Biochemist: The starting design is an antibody Fv against a DUF6941 family protein from Brevibacterium.

Target: MAELDYAYLADYATVSEGKITAVGASFTHMFTPSLPSQSNFSIAGRIRVMEQENPPEISIDVRAEKSQQHMEINGQIHPSPASIVYDGKVGILFTLEVSMEMKHAELVTVDISLGGEKQRRLAFELTTQPREAEAN

Starting design: VH: EVQLVESGAEVKKPGASVKVSCKASGYTVTYDYFTWVRQAPGQGLEWMGWIYPKSGDTNYAQRLQGRVTMTTDTSTSTAYMELRSLRSDDTAVYYCARQIPIEGSINLSAFDPWGQGTLVTVSS VL: DIQMTQSPSSLSASVGDRVTITCRASQSVSRYLNWYQQKPGKAPKLLISAASRLQSGVPSRFSGSGSGTDFTLTISSLQPDDFATYYCQQGIFERTTFGQGTKLEIK

A model of the two together, with the target as the first chain:
Amino acid sequence: MAELDYAYLADYATVSEGKITAVGASFTHMFTPSLPSQSNFSIAGRIRVMEQENPPEISIDVRAEKSQQHMEINGQIHPSPASIVYDGKVGILFTLEVSMEMKHAELVTVDISLGGEKQRRLAFELTTQPREAEAN
Amino acid sequence: EVQLVESGAEVKKPGASVKVSCKASGYTVTYDYFTWVRQAPGQGLEWMGWIYPKSGDTNYAQRLQGRVTMTTDTSTSTAYMELRSLRSDDTAVYYCARQIPIEGSINLSAFDPWGQGTLVTVSS
Amino acid sequence: DIQMTQSPSSLSASVGDRVTITCRASQSVSRYLNWYQQKPGKAPKLLISAASRLQSGVPSRFSGSGSGTDFTLTISSLQPDDFATYYCQQGIFERTTFGQGTKLEIK
């Protein structure tokens, strides 16, 4: 069965020659000096499928409820020519670049599903103040 | 070298059907989508649908649902598009193309290469 | 389905001119937009993928930009070989769509 090996947020991520290049990877906090603002980020990850298996449909659902923003992408991804088999499976890399208008400071969620089954929730907090200042 | 070669031009009457073939060479057809795009004389490109050869899954443009059937024969590396109940406004050049995913992208697919196009003329 | 609207529908320009063609999507396609060039009597040819990625062999005078709903194709210094019709295409959704085309004529 297909499985989600890992996924993370990044300021930027792309796939080239079977590798993810990511900048500012694995964040859970984003600061903006003012609202409304345009938030740009990427989702990156890897799924593993049996070598002879069709990749399942991947779904990525990005939500900012207070800002009334929702982006949902469903589709197929395929192995890179540079992919190799290990432990009976092949890894398929993916990235999705997201650009979203934020009207409020809020938690943004990213749900990743394979074959209709939810695998992972990523999230980050968008704020207009440094995190230490908010804690005071 | 990756190539797509389409069947020859056809002249049809309204109400007939047409089946265009697209033979692929230079790659393994099982894992790449075939897409079909048509272009009426002097007009823009109209996407018709795709077929995924490994599963036989298809997705057709809404305007063509019920009139189009896409199939493949992986043993001959050939895709087929059949359009039924032809009308004069179906006169167009019909292109096949390999739809390949851009590495790492979900759904983001380029059409490359394209077949040479098949002119289908529908007239009474 | 996503509507893709190109502007202008046609234009005439001189060799050496800077030319800009725009494409607007009816809803966000992020940066997942492709550009094609089609010369008379020929099949379309992919120029740019993912809004800005030039395909191999495409002259550097071509560039693309944009994200979300608004995209541009720019030719920095028009050459005689650039006479063609240009199409944008969104590819992020299962049912892909093309813009209506922009015909570029050289004076």

How does it sit?

Structural biologist: Numbering runs sequentially along each chain, with H: and L: marking the antibody's heavy and light chains and target residues unprefixed. In CDR-H3, H:Ile106 rests in a hydrophobic patch of Ile58, Ile60, Ile73, Gly75 and Ile77, while H:Gly104 and H:Asn107 hydrogen-bond to the target's backbone. The light chain covers Ile73, Leu96 and Glu97. All structures and outcomes here are computed predictions, scored at the interface rather than measured.

Biochemist: What does H:Glu103Tyr + H:Gly104Phe + L:Ser30Tyr do?

Structural biologist: It ranks far lower. The original residues bond to the backbone at Glu17, Gly18, Thr95 and Glu97. Three aromatic rings may crowd these close approaches, but the variant has no reliable pose to inspect.

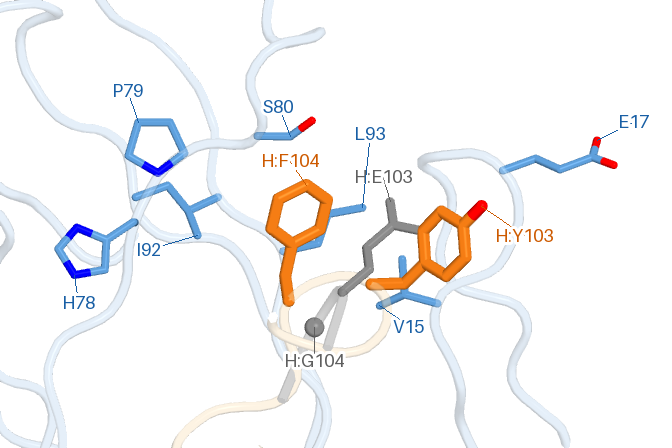
H:Glu103Tyr + H:Gly104Phe near target Val15, Glu17 and Ser80, with old side chains gray, new ones orange and target residues blue. Throughout, dashed lines are the polar contacts of just the one model drawn; the discussion ignores those that don't recur across predictions.

Biochemist: And H:Tyr52Phe + H:Ser55Asn?

Structural biologist: Predicted binding is reduced. Both original residues only graze Asn54; now H:Phe52 lies against His78 and H:Asn55 hydrogen-bonds to Asn54. These gains leave the decline unexplained.

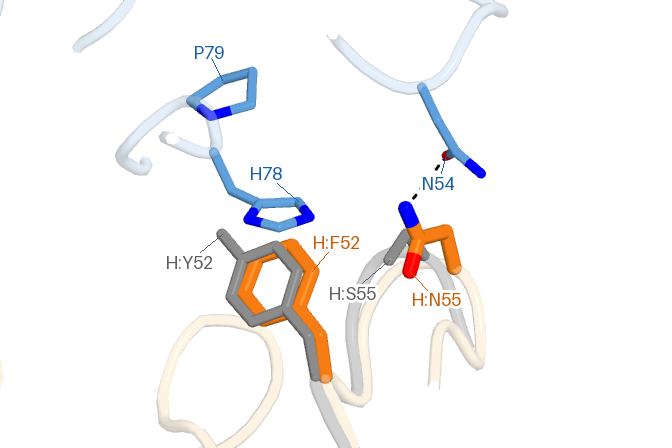
H:Tyr52Phe + H:Ser55Asn near Asn54 and His78, with the old binder laid onto the new pose.

Biochemist: What about H:Gly104Asn + L:Ser30Gly?

Structural biologist: It is inferior by the score. H:Asn104 trades glycine's backbone bond with Thr95 for bonding and packing at Val15, which H:Glu103 no longer packs against. L:Gly30 lacks the hydroxyl that reached Glu97's backbone. The surrendered bonds may be worth more than the new one.

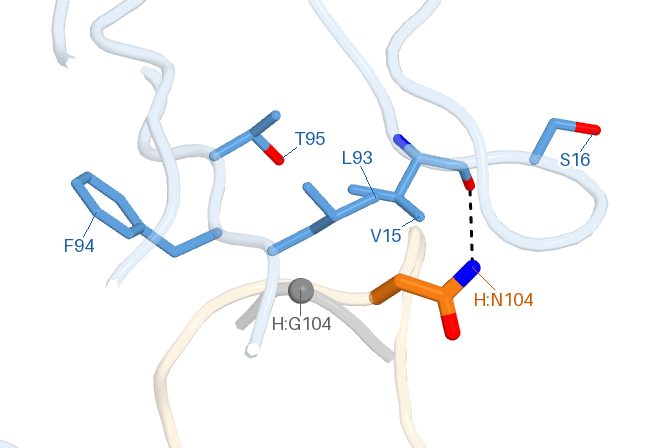
H:Gly104Asn beside Val15 and Thr95.

Biochemist: How does H:Lys54Arg + H:Ser55Lys + H:Ser105Leu fare?

Structural biologist: It ranks lower. H:Arg54 keeps the hydrogen bond to Asn54 but loses the packing, while H:Lys55 and H:Leu105 only brush the target, as the serines did. The longer side chains seem to add little, and a new H:Tyr31 contact with Pro79 does not rescue the variant.

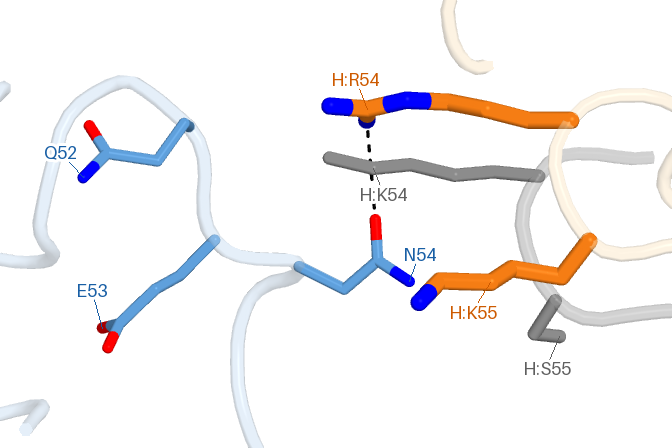
H:Lys54Arg + H:Ser55Lys near Gln52, Glu53 and Asn54.

Biochemist: And H:Glu103Phe + L:Ser30Lys?

Structural biologist: Predicted binding is greatly reduced, and the antibody cannot be placed with confidence. Phenylalanine may be too bulky for glutamate's spot beside Val15 and Ser16, and lysine too long to reproduce serine's bond to Glu97.

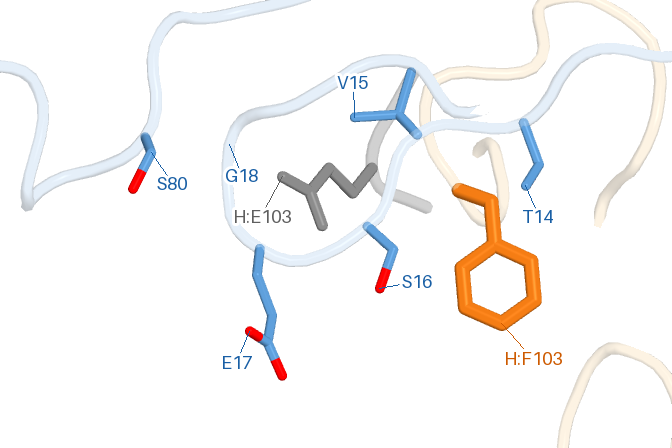
H:Glu103Phe near Val15, Ser16 and Ser80.

Biochemist: What happens with H:Asn107Met + L:Ser30Arg + L:Phe93Ser?

Structural biologist: It is predicted to impair binding severely. With no dependable pose, I can only infer why: methionine lacks the amide that bonds to Asn74's backbone, arginine may disrupt the bond to Glu97, and serine removes a ring from Ile73.

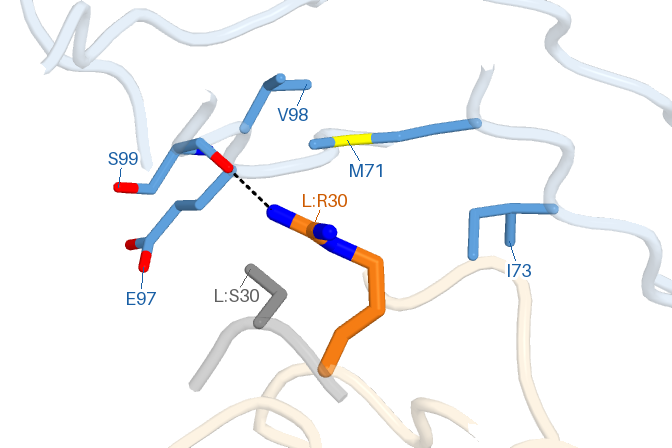
L:Ser30Arg near Glu97, Val98 and Ser99.

Biochemist: And H:Tyr33Lys + H:Glu103Leu?

Structural biologist: It ranks far lower, again without a trustworthy pose. A ring resting on His78 becomes a flexible charge, and a branched hydrophobic side chain may fit poorly beside the backbone of Glu17 and Gly18.

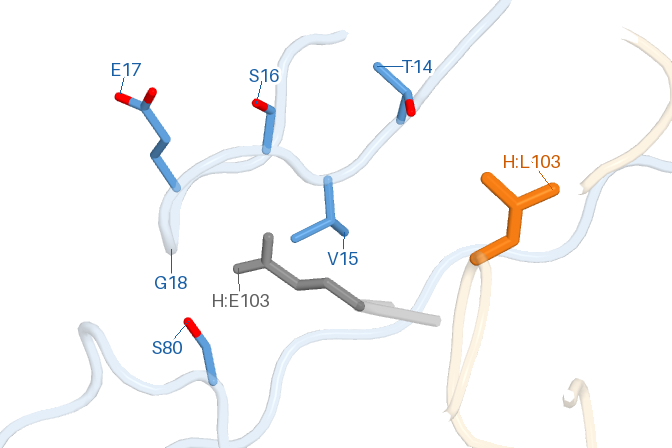
H:Glu103Leu near Glu17 and Gly18, with the variant laid onto the earlier design's pose.

Biochemist: How about H:Tyr33Lys + H:Asn107Tyr?

Structural biologist: The pair is predicted to destabilize the complex. H:Lys33 still meets His78, but the pose moves. H:Tyr107 lies on Ile73 and Gly75 and bonds to Ile58's backbone, apparently a poor exchange for the bonds to Asn74 and Gln76.

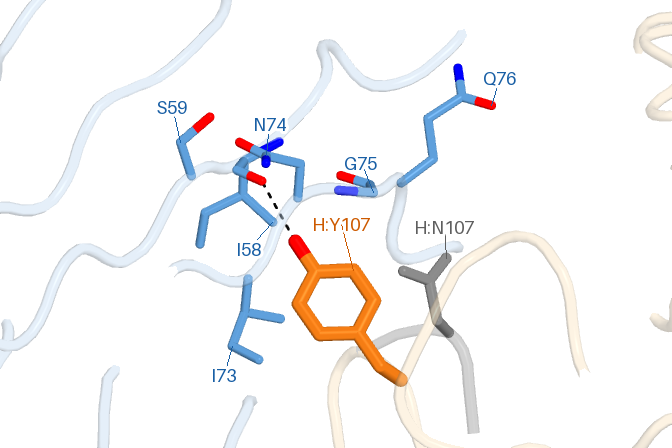
H:Asn107Tyr among Ile58, Ile73, Asn74 and Gln76.

Biochemist: What does H:Ala110Ile + L:Gly91Ala do?

Structural biologist: Predicted binding is improved, so this replaces the start as the working design. Neither position steadily touches the target, before or after, suggesting an indirect effect on loop shape. H:Tyr33 gains a hydrogen bond to His78 and L:Glu94 meets Gly75, while the bonds from H:Lys54 to Asn54 and H:Glu103 to Ser80 disappear.

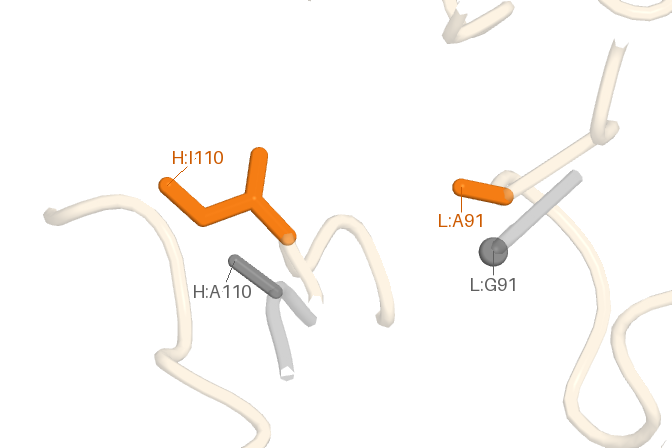
H:Ala110Ile + L:Gly91Ala, with no target residue close enough to draw.

Biochemist: And H:Tyr33Phe + L:Ser28Asn + L:Ile92Phe?

Structural biologist: It ranks higher, and all three substitutions are carried forward. H:Phe33 stays against His78 without the hydrogen bond. L:Asn28 retains serine's bond to Ser99's backbone and adds packing on Met71, while L:Phe92 reaches Glu72 as well as Met71 and Ile73. Broader coverage of this strand may outweigh L:Ser30's lost contacts with Val98 and Ser99.

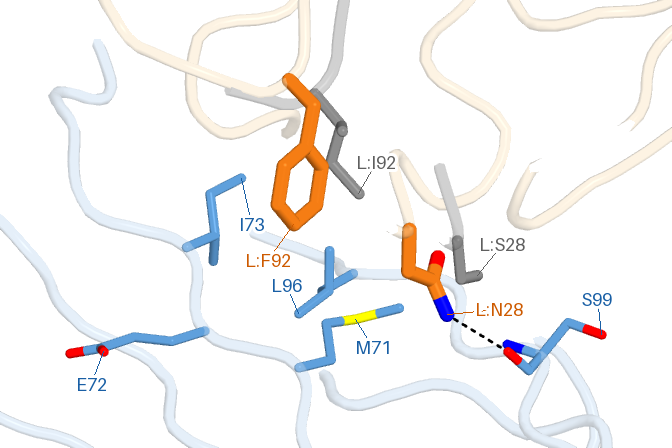
L:Ile92Phe + L:Ser28Asn near Met71, Glu72, Ile73 and Ser99.

Biochemist: What about H:Glu103Pro + L:Arg31Thr?

Structural biologist: It is superior by the score and becomes the working design. Proline leaves glutamate's contacts along Val15 to Gly18 and rests on Ser80. L:Thr31 touches Glu97 without arginine's salt bridge. H:Phe33 and H:Tyr52 leave His78, which now hydrogen-bonds with the backbones of H:Gly104, H:Ser105 and H:Asn107. Proline may stiffen the loop in a shape suited to this pairing, though its effect cannot be separated from threonine's.

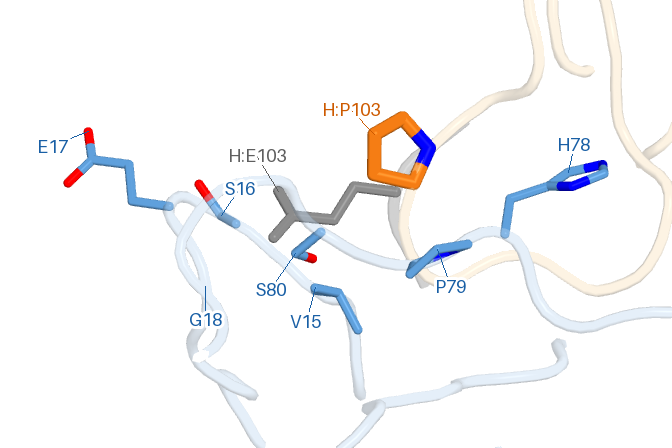
H:Glu103Pro near Val15, His78 and Ser80.

Biochemist: How does H:Pro101Ile + H:Ile106Leu + H:Leu108Phe fare?

Structural biologist: It is predicted to destabilize the complex greatly. H:Ile101 and H:Phe108 lose their predecessors' contacts with His78, and H:Leu106 moves from Ile73 and Gly75 toward Phe94 and Leu96. Backbone pairing with His78 and Gln76 is lost, probably costing more than the new packing provides.

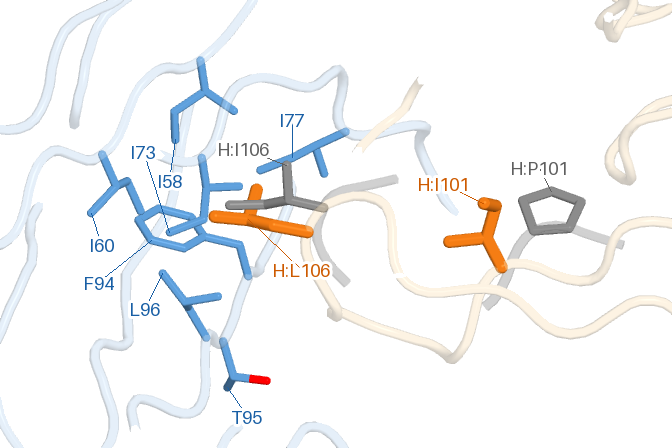
H:Ile106Leu + H:Pro101Ile with Ile58, Ile60, Ile73 and Phe94.

Biochemist: And H:Pro101Val + H:Pro103Gln + H:Ser109Gly?

Structural biologist: Predicted binding is sharply reduced. H:Gln103 keeps Ser80 and adds Val15, but H:Val101 and H:Gly109 lose touch with His78, and H:Gly104 and H:Ser105 stop pairing with it. Removing two prolines and adding glycine plausibly loosens the loop.

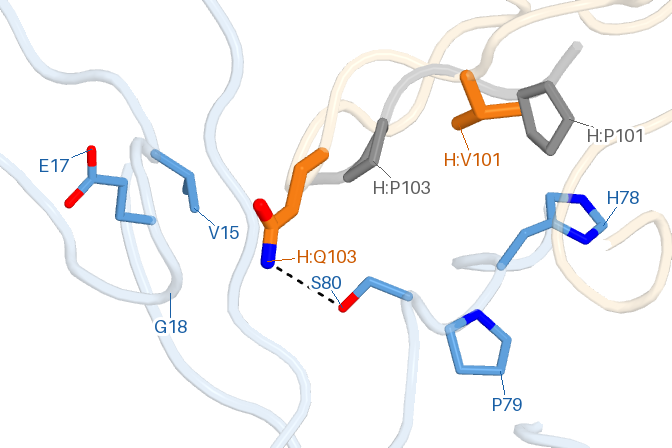
H:Pro103Gln + H:Pro101Val near Val15, His78 and Ser80.

Biochemist: What does H:Gly104Arg + H:Asn107Gly + L:Phe92Leu do?

Structural biologist: It ranks far lower. In a shifted pose, H:Arg104 loses the backbone bonds with His78 and Thr95, H:Gly107 keeps none of asparagine's bonds, and L:Leu92 holds only Ile73. Any of these losses could contribute.

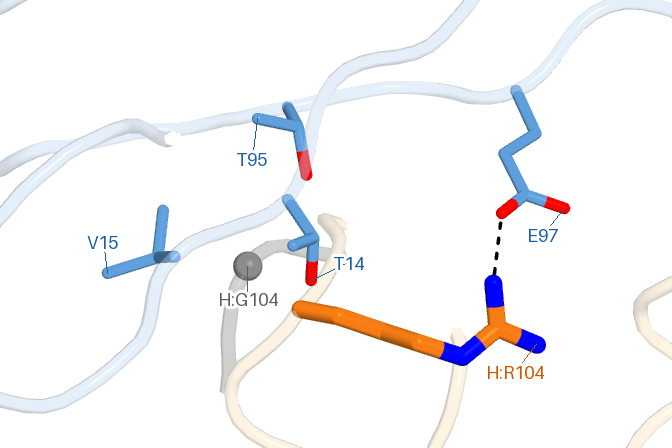
H:Gly104Arg near Val15 and Thr95, with the old binder laid onto the new pose.

Biochemist: Which design is best overall?

Structural biologist: The one carrying H:Tyr33Phe + H:Glu103Pro + H:Ala110Ile + L:Ser28Asn + L:Arg31Thr + L:Gly91Ala + L:Ile92Phe. It ranks far higher than the start, with a confidently predicted interface.

Final design: VH: EVQLVESGAEVKKPGASVKVSCKASGYTVTYDFFTWVRQAPGQGLEWMGWIYPKSGDTNYAQRLQGRVTMTTDTSTSTAYMELRSLRSDDTAVYYCARQIPIPGSINLSIFDPWGQGTLVTVSS VL: DIQMTQSPSSLSASVGDRVTITCRASQNVSTYLNWYQQKPGKAPKLLISAASRLQSGVPSRFSGSGSGTDFTLTISSLQPDDFATYYCQQAFFERTTFGQGTKLEIK

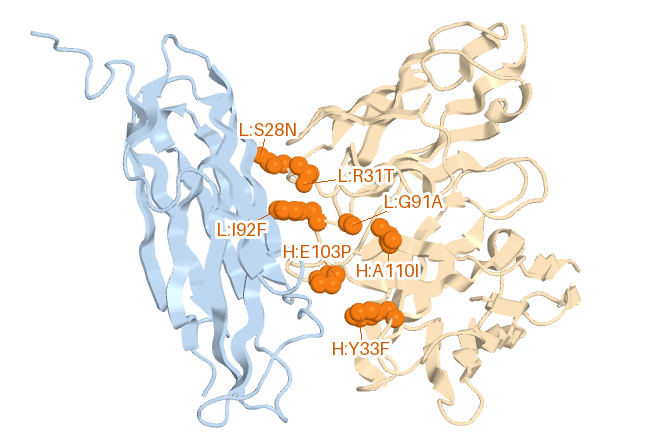
The final complex, with the target pale blue, the binder pale orange and side chains that differ from the start as orange spheres.

Biochemist: So what does this target want from a binder?

Structural biologist: The predictions favor a CDR-H3 whose backbone pairs with Gln76, His78 and Thr95. That goes with rigid H:Pro101 and H:Pro103, tiny H:Gly104, the amide of H:Asn107, and hydrophobic H:Ile106 against Ile58, Ile60 and Ile73. In the light chain, they favor aromatic L:Phe92 over Met71 to Ile73, with small polar L:Asn28 and L:Ser30 reaching the backbone of Ser99 and Glu97.

They disfavor bulky hydrophobic residues at H:103, replacing H:Pro101, H:Gly104, H:Asn107 or L:Ser30, and gaining packing at the expense of backbone bonds. Every variant combines substitutions, so each preference for a single position remains an inference.